# Mutating a minibinder against the Sushi domain of human complement C1s

Target, the C1s Sushi domain: VDCGIPESIENGKVEDPESTLFGSVIRYTCEEPYYYMENGGGGEYHCAGNGSWVNEVLGPELPKCVP

Starting binder: SAQAFRAMSQLIQESVDLGKQPGNRPNGLRILERLLRERQRSVRRFKARVEALKAAAKGGDKELLAQIAENKRIIPMLQTLIVLAQQAIAEVQQ

Structure prediction before any mutation:
Amino acid sequence: VDCGIPESIENGKVEDPESTLFGSVIRYTCEEPYYYMENGGGGEYHCAGNGSWVNEVLGPELPKCVP
Amino acid sequence: SAQAFRAMSQLIQESVDLGKQPGNRPNGLRILERLLRERQRSVRRFKARVEALKAAAKGGDKELLAQIAENKRIIPMLQTLIVLAQQAIAEVQQ
Repeated sequence: VDCGIPESIENGKVEDPESTLFGSVIRYTCEEPYYYMENGGGGEYHCAGNGSWVNEVLGPELPKCVP
Repeated sequence: SAQAFRAMSQLIQESVDLGKQPGNRPNGLRILERLLRERQRSVRRFKARVEALKAAAKGGDKELLAQIAENKRIIPMLQTLIVLAQQAIAEVQQ
């Protein structure tokens, strides 16, 4: 399973993944010091078998960077 | 949330299924060990956040108390995922 290139987020960025296949991990970060991640999920997403990037707090929802 | 917990539990099961396929045991274990390590780190992060919120909430602020409760609910879910990941690793290794 290939989850594809992770979507960009406003006021933040995602680290280039080594792989987009099942079990891969990506990390979102916000543009500090101006923006901070709204929730405590840490920004890490795993490629799940259904082709979605999944976070332990947000599920398939993208993180949000707020001022 | 319960949706996120179910998604993570399914990912663990999918990784077990992968690790049981011929030739994929190392890949399955790699994913499971990464999942375990990241959940252990998250538990430490949420525990630290609860402590910081407790210090800020000494004045009885209802919003901070609600945040404490929400973060406290997440910790047991992560601990359950840790147990599931540990059991999954043992299952693949047998």

All structures and binding effects described here were predicted by computation rather than measured.

## Leucine 11 to tyrosine

Should leucine 11 be changed to tyrosine, the prediction ran, the target would be held about equally tightly. Leu11, in binder helix 1, rested against target Phe22 and His46. The mutant could not be placed reliably, so contacts offered no explanation. The starting design remained the reference, the best design so far.

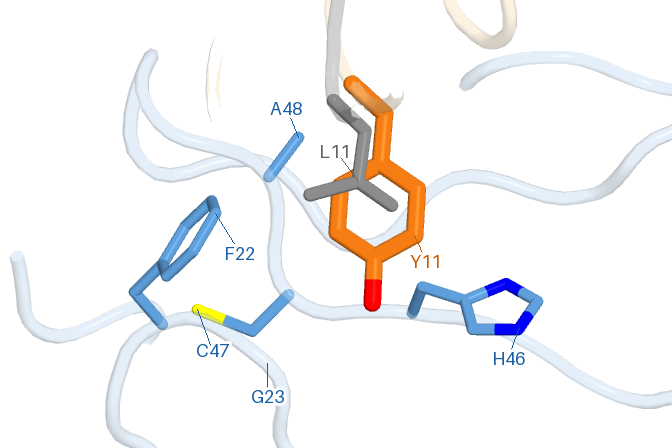
Leucine 11 to tyrosine, with the old side chain gray, the new one orange and target residues, including Phe22 and His46, blue. Throughout, dashed lines are the polar contacts of just the one model drawn; the description keeps to bonds found in a majority of the models.

## Glutamine 3 to tryptophan, methionine 8 to threonine, glutamate 38 to tyrosine

When these mutations were introduced, the prediction was looser binding. In binder helix 1, Gln3 had grazed target Pro60 and Met8 had lain against target Glu56; in helix 2, Glu38 had sat near the similarly charged target Glu44. The mutant's position was uncertain, and no single mutation could be blamed. None was kept.

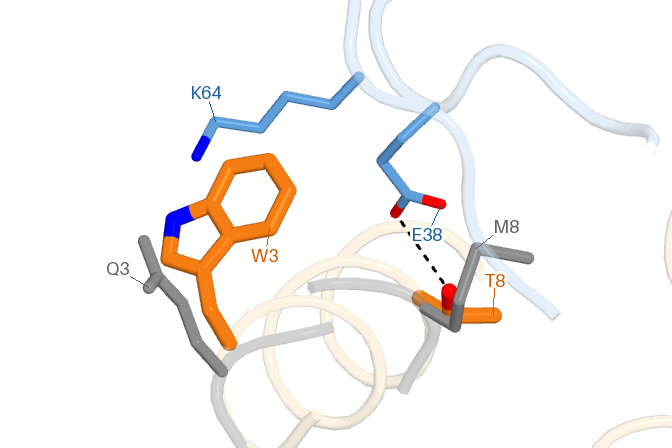
Methionine 8 to threonine and glutamine 3 to tryptophan with target Glu38 and Lys64, the old binder overlaid on the new pose.

## Serine 15 to threonine, arginine 39 to asparagine, lysine 72 to glutamate

With these mutations in place, the mutant was predicted to outbind the reference, and replaced it. In binder helix 2, Arg39's salt bridge to target Glu56 gave way to simple packing by Asn39. Binder position 15 still brushed target Phe22, and position 72, in helix 3, still lacked a lasting contact. Helix 1 gained packing against target Val54, Leu58 and Pro60, suggesting a better overall fit, although the mutations' contributions could not be separated.

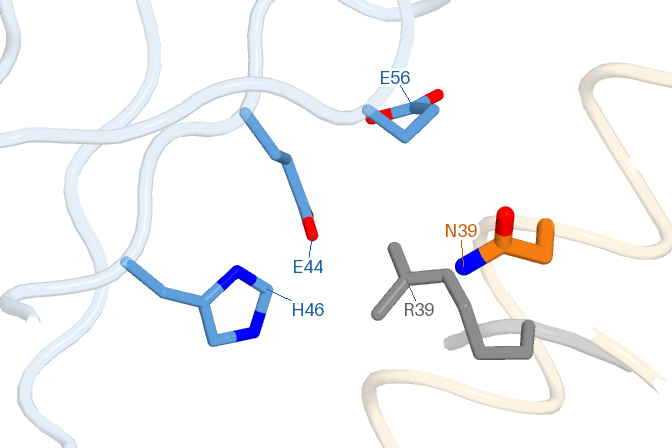
Arginine 39 to asparagine with target Glu44, His46 and Glu56.

## Leucine 35 to tyrosine, arginine 45 to glutamine, leucine 78 to histidine

The computed effect of these mutations on binding was unfavorable, and they were dropped. In binder helix 2, Tyr35 kept leucine's contact with target His46, added a hydrogen bond to it and reached target Glu56. However, binder Gln45 lost target Gly41, His78 in helix 3 lost target Glu56, and the binder sat differently. The added hydrogen bond apparently did not compensate for the rearrangement.

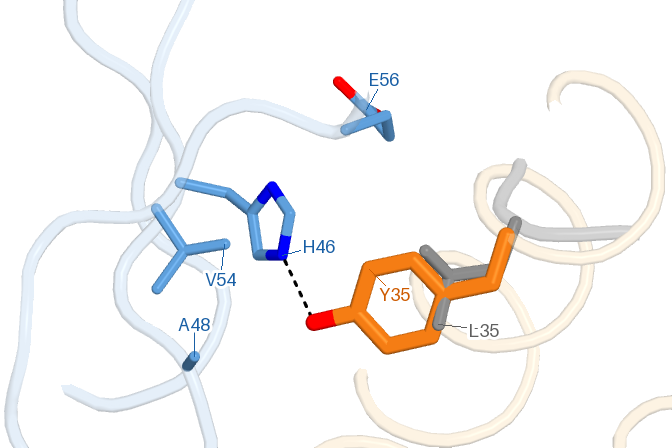
Leucine 35 to tyrosine with target His46, Ala48, Val54 and Glu56, the old binder overlaid on the new pose.

## Leucine 18 to tyrosine, glutamate 70 to arginine, asparagine 71 to aspartate

Were these mutations adopted, the expected hold on the target would be about the same, so the reference stood. Tyr18, in binder helix 1, leaned on target Phe22 as leucine had. In helix 3, position 70 made no persistent contact with either side chain, and Asp71 newly skimmed target Asn39. Binder Arg41 and Arg45 gained salt bridges to target Glu44 and Glu56, without net benefit.

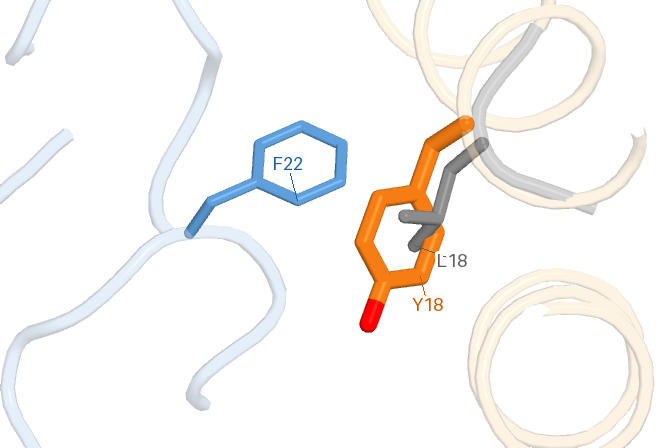
Leucine 18 to tyrosine with target Phe22.

## Arginine 45 to aspartate

When arginine 45 was changed to aspartate, predicted binding held roughly steady. This helix 2 position lost its contact with target Gly41, while binder Arg49 gained a hydrogen bond to target Asn39. Tolerance of a charge reversal suggested that Arg45 contributed little. The reference was unchanged.

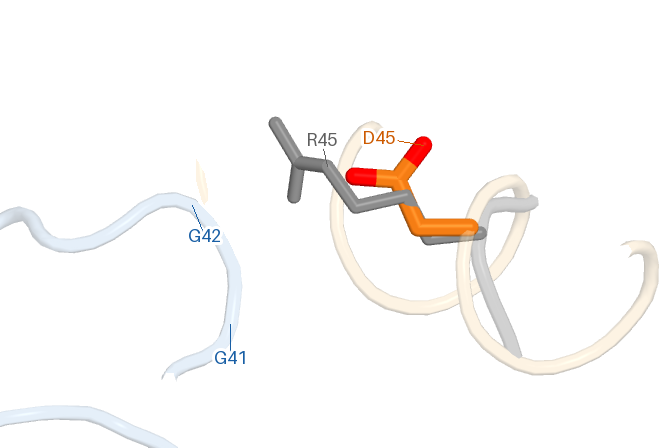
Arginine 45 to aspartate with target Gly41 and Gly42.

## Glutamate 38 to serine

With glutamate 38 changed to serine, the modelled binder outbound the reference. Glu38, in binder helix 2, had held a negative charge close to target Glu44 and Glu56. The small, neutral serine instead formed hydrogen bonds to both and to target His46, and the salt bridge to target Glu44 passed from binder Arg34 to Arg41. Relief of repulsion and crowding probably explained the gain. This mutant became the reference.

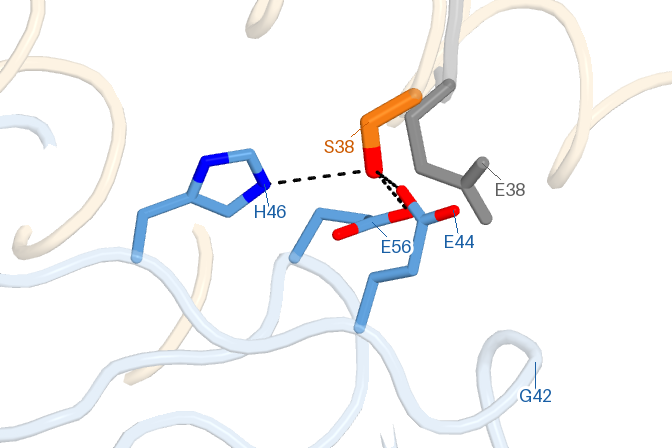
Glutamate 38 to serine with target Glu44, His46 and Glu56.

## Leucine 11 to tyrosine, alongside Ser38

Leucine 11 to tyrosine had essentially no predicted effect on binding and was not kept. The larger ring preserved leucine's contacts with target Phe22, His46 and Ala48 and added Gly23. Binder Ser38, however, lost its hydrogen bonds to target His46 and Glu56, perhaps offsetting the extra packing.

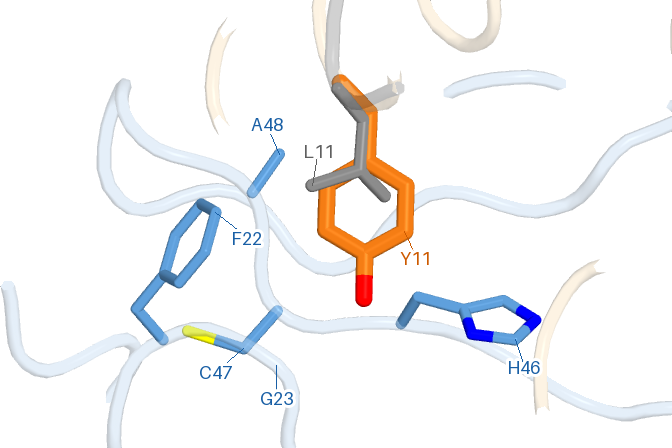
Leucine 11 to tyrosine with target Phe22, Gly23, His46 and Ala48.

## Threonine 15 to lysine

Should threonine 15 be changed to lysine, the calculation indicated, the target would be held far more weakly. Binder Thr15 had lightly touched target Phe22, and the mutant had no dependable placement. A long, charged side chain plausibly disrupted the nonpolar cluster around that ring. Threonine stayed.

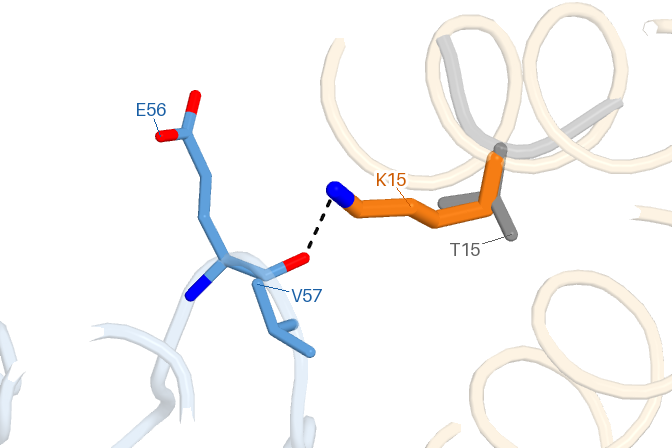
Threonine 15 to lysine with target Glu56 and Val57, the old binder overlaid on the new pose.

## Serine 38 to arginine

When serine 38 was changed to arginine, the prediction was much looser binding. Serine's hydrogen bonds to target Glu44, His46 and Glu56 gave way to a complex that could not be modelled confidently. A positive charge might seem suited to these glutamates, but arginine was probably too large for the space. Serine was retained.

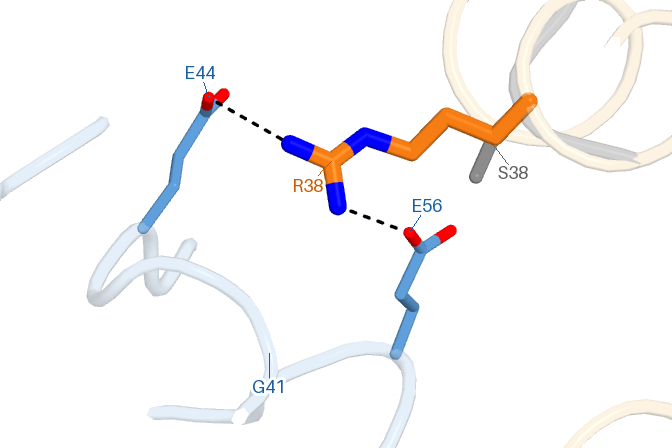
Serine 38 to arginine with target Gly41, Glu44 and Glu56, the old binder overlaid on the new pose.

## Leucine 18 to tyrosine

With leucine 18 changed to tyrosine, the binder was predicted to roughly match the reference, which stood. Either side chain lay against Phe22 in a target loop, so an aromatic ring seemed to offer little beyond leucine's nonpolar surface.

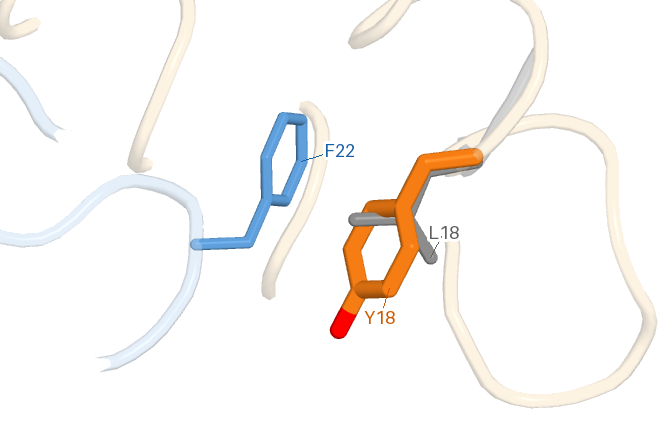
Leucine 18 to tyrosine with target Phe22.

## Glutamine 3 to leucine

Glutamine 3 to leucine was about neutral for computed binding and was set aside. Near the start of binder helix 1, Gln3 had met target Pro60, a contact that leucine did not maintain. Either it mattered little, or new contacts from binder Phe46 and Arg49 to target Asn39 compensated.

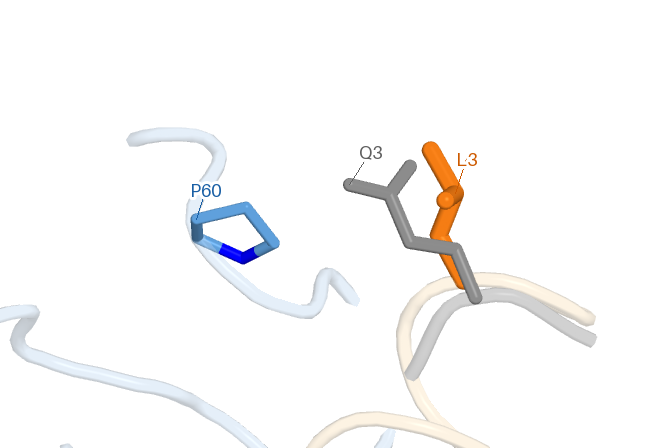
Glutamine 3 to leucine with target Pro60.

## Serine 42 to alanine

Were serine 42 changed to alanine, the predicted grip on the target would be about equally tight. Alanine removed a hydrogen bond from binder helix 2 to target Glu56 but preserved the packing, and binder Arg45 gained a salt bridge to that glutamate. The hydroxyl therefore seemed dispensable. The reference stayed.

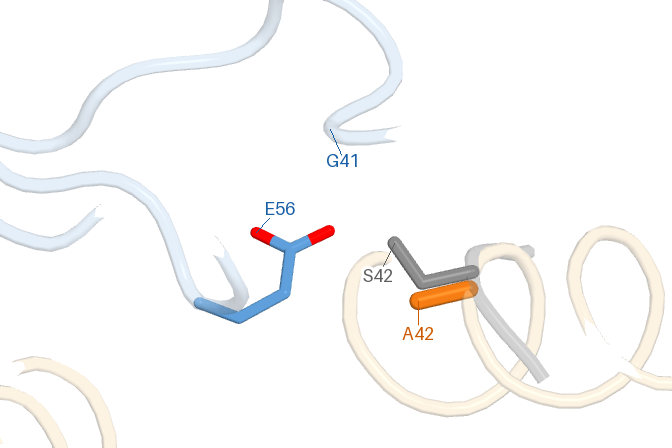
Serine 42 to alanine with target Gly41 and Glu56.

## Serine 38 to lysine

When serine 38 was changed to lysine, modelled binding became far looser, and the mutation was discarded. No reliable arrangement replaced serine's hydrogen bonds to target Glu44, His46 and Glu56. As with arginine, side-chain length probably outweighed complementary charge.

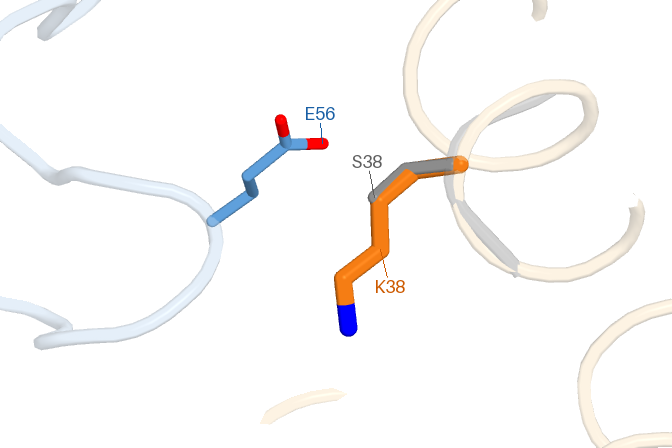
Serine 38 to lysine with target Glu56, the old binder overlaid on the new pose.

## Isoleucine 31 to leucine

With isoleucine 31 changed to leucine, the binder was expected to underperform the reference. Both isomers contacted target Phe22 and Gly23 from helix 2, so local contacts did not explain the difference. Altered branching may have shifted the helix, since binder Ser38 lost its hydrogen bond to target Glu56 and binder Asn39 its packing there. Isoleucine was kept.

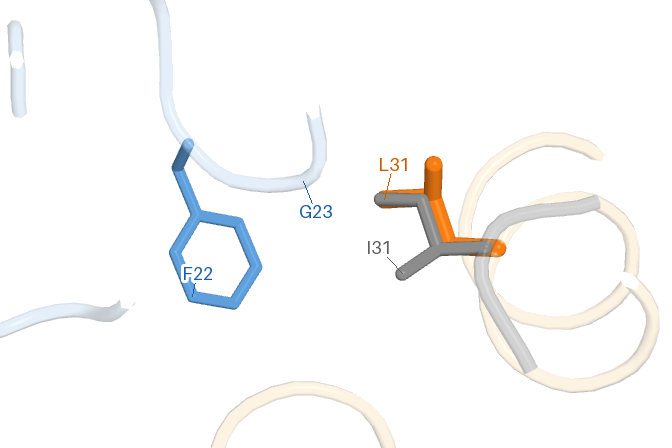
Isoleucine 31 to leucine with target Phe22 and Gly23.

## Threonine 15 to serine, phenylalanine 46 to leucine, glutamate 63 to arginine

Together these mutations had little predicted effect on binding, and none was carried forward. Binder position 15 still grazed target Phe22. In helix 2, the smaller Leu46 kept target Val57 but lost Gly40, while in helix 3 the previously unengaged position 63 formed a salt bridge with target Glu38. Gains and losses may have cancelled.

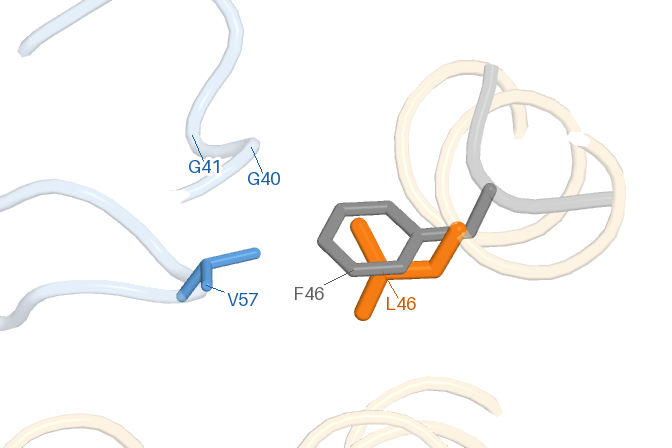
Phenylalanine 46 to leucine with target Gly40, Gly41 and Val57.

## Asparagine 39 to leucine

Should asparagine 39 be changed to leucine, the prediction showed, the target would be held more tightly. Both side chains rested on target Glu56 from binder helix 2, but leucine may have better suited the nonpolar stem of that glutamate. Binder Phe46 also gained contacts with target Asn39 and Gly41, and binder Ile74 with target Val57, although binder Ser38 lost its hydrogen bond to target Glu56. The mutant became the reference.

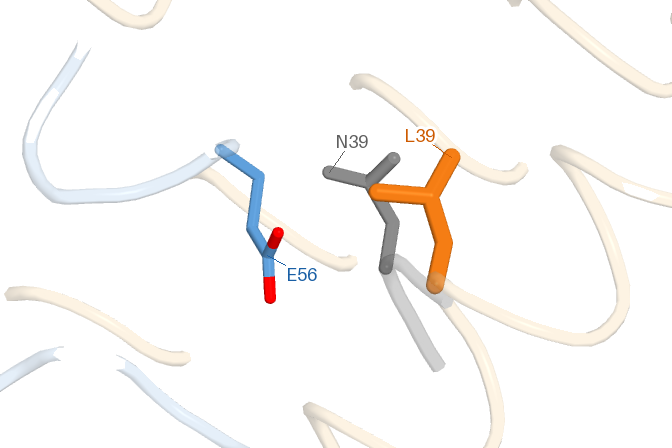
Asparagine 39 to leucine with target Glu56.

## Threonine 15 to serine

When threonine 15 was changed to serine, computed binding stayed about level. Binder Thr15 now nestled against target Phe22, whereas serine, lacking the methyl group, only brushed it. Either small residue seemed adequate, and threonine remained.

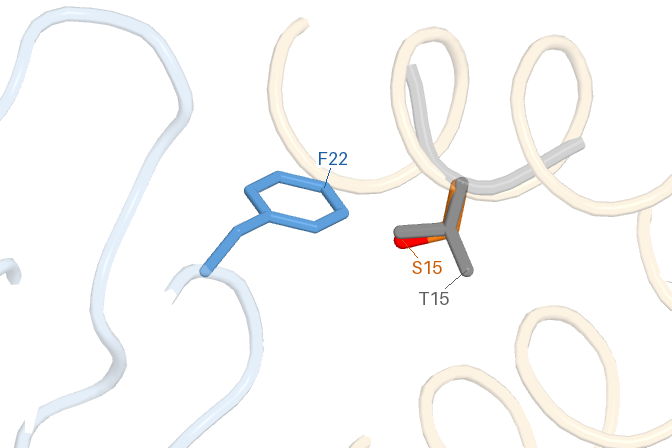
Threonine 15 to serine with target Phe22.

## Serine 38 to histidine, serine 42 to alanine, glutamine 79 to glutamate

With these mutations in place, predicted binding fell far below that of the reference, which was retained. Binder Ser38 had hydrogen-bonded to target Glu44 and His46; histidine bonded to Glu44 and Glu56 and pressed against these and His46. Binder Ala42 lost the hydrogen bond to target Glu56, and position 79, in helix 3, remained without a stable contact. The contacts alone did not explain so large a drop. Since Ala42 had been tolerated earlier, histidine's bulk was a likely but unproven cause.

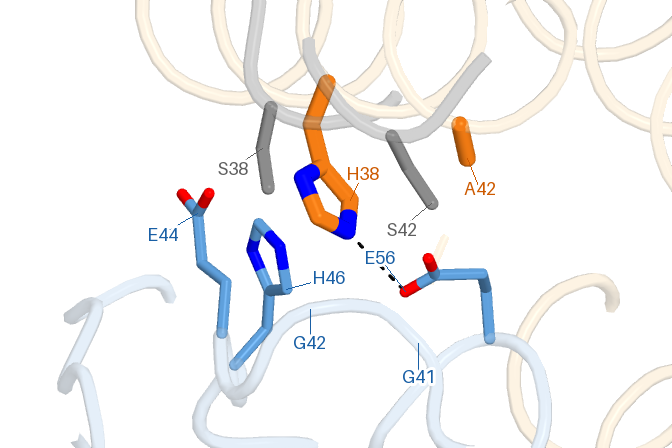
Serine 38 to histidine and serine 42 to alanine with target Glu44, His46 and Glu56.

## The final design and the target's preferences

The best design overall: SAQAFRAMSQLIQETVDLGKQPGNRPNGLRILERLLRSLQRSVRRFKARVEALKAAAKGGDKELLAQIAENERIIPMLQTLIVLAQQAIAEVQQ

It carried serine 15 to threonine, glutamate 38 to serine, arginine 39 to leucine (by way of asparagine) and lysine 72 to glutamate. Its predicted binding was far better than that of the starting design, and its interface was modelled with moderate confidence.

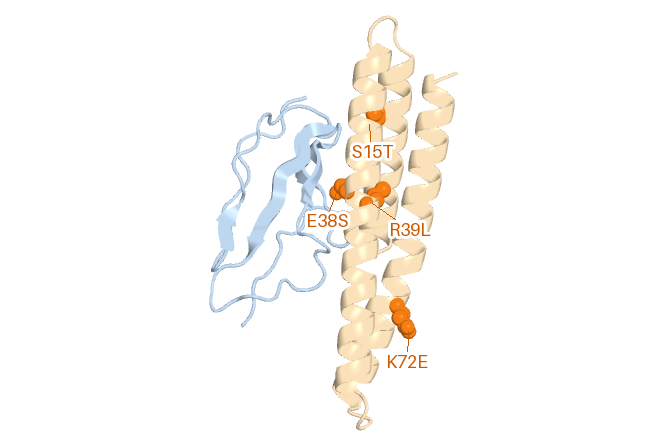
The final complex, with the target pale blue, the binder pale orange and side chains that differ from the start as orange spheres.

Around target Phe22 and His46, the predictions favored a nonpolar surface, supplied by binder Leu11, Leu18, Ile31 and Leu35. Tyrosine was tolerated at binder positions 11 and 18, position 31 preferred isoleucine to leucine, and position 15 suited a small residue. Nearby, binder Glu14 and Arg34, never mutated, formed hydrogen bonds to the target backbone.

Facing target Glu44 and Glu56, the predictions favored a small, neutral serine at binder position 38 and nonpolar leucine at 39. Binder Met8, Ser42 and Leu78 also lined target Glu56, binder Arg41 paired with target Glu44, and binder Ala4, Phe46 and Ile74 covered target Val57. The predictions argued against lysine at binder position 15 and against acidic or bulky residues at 38, even those whose positive charge complemented the target.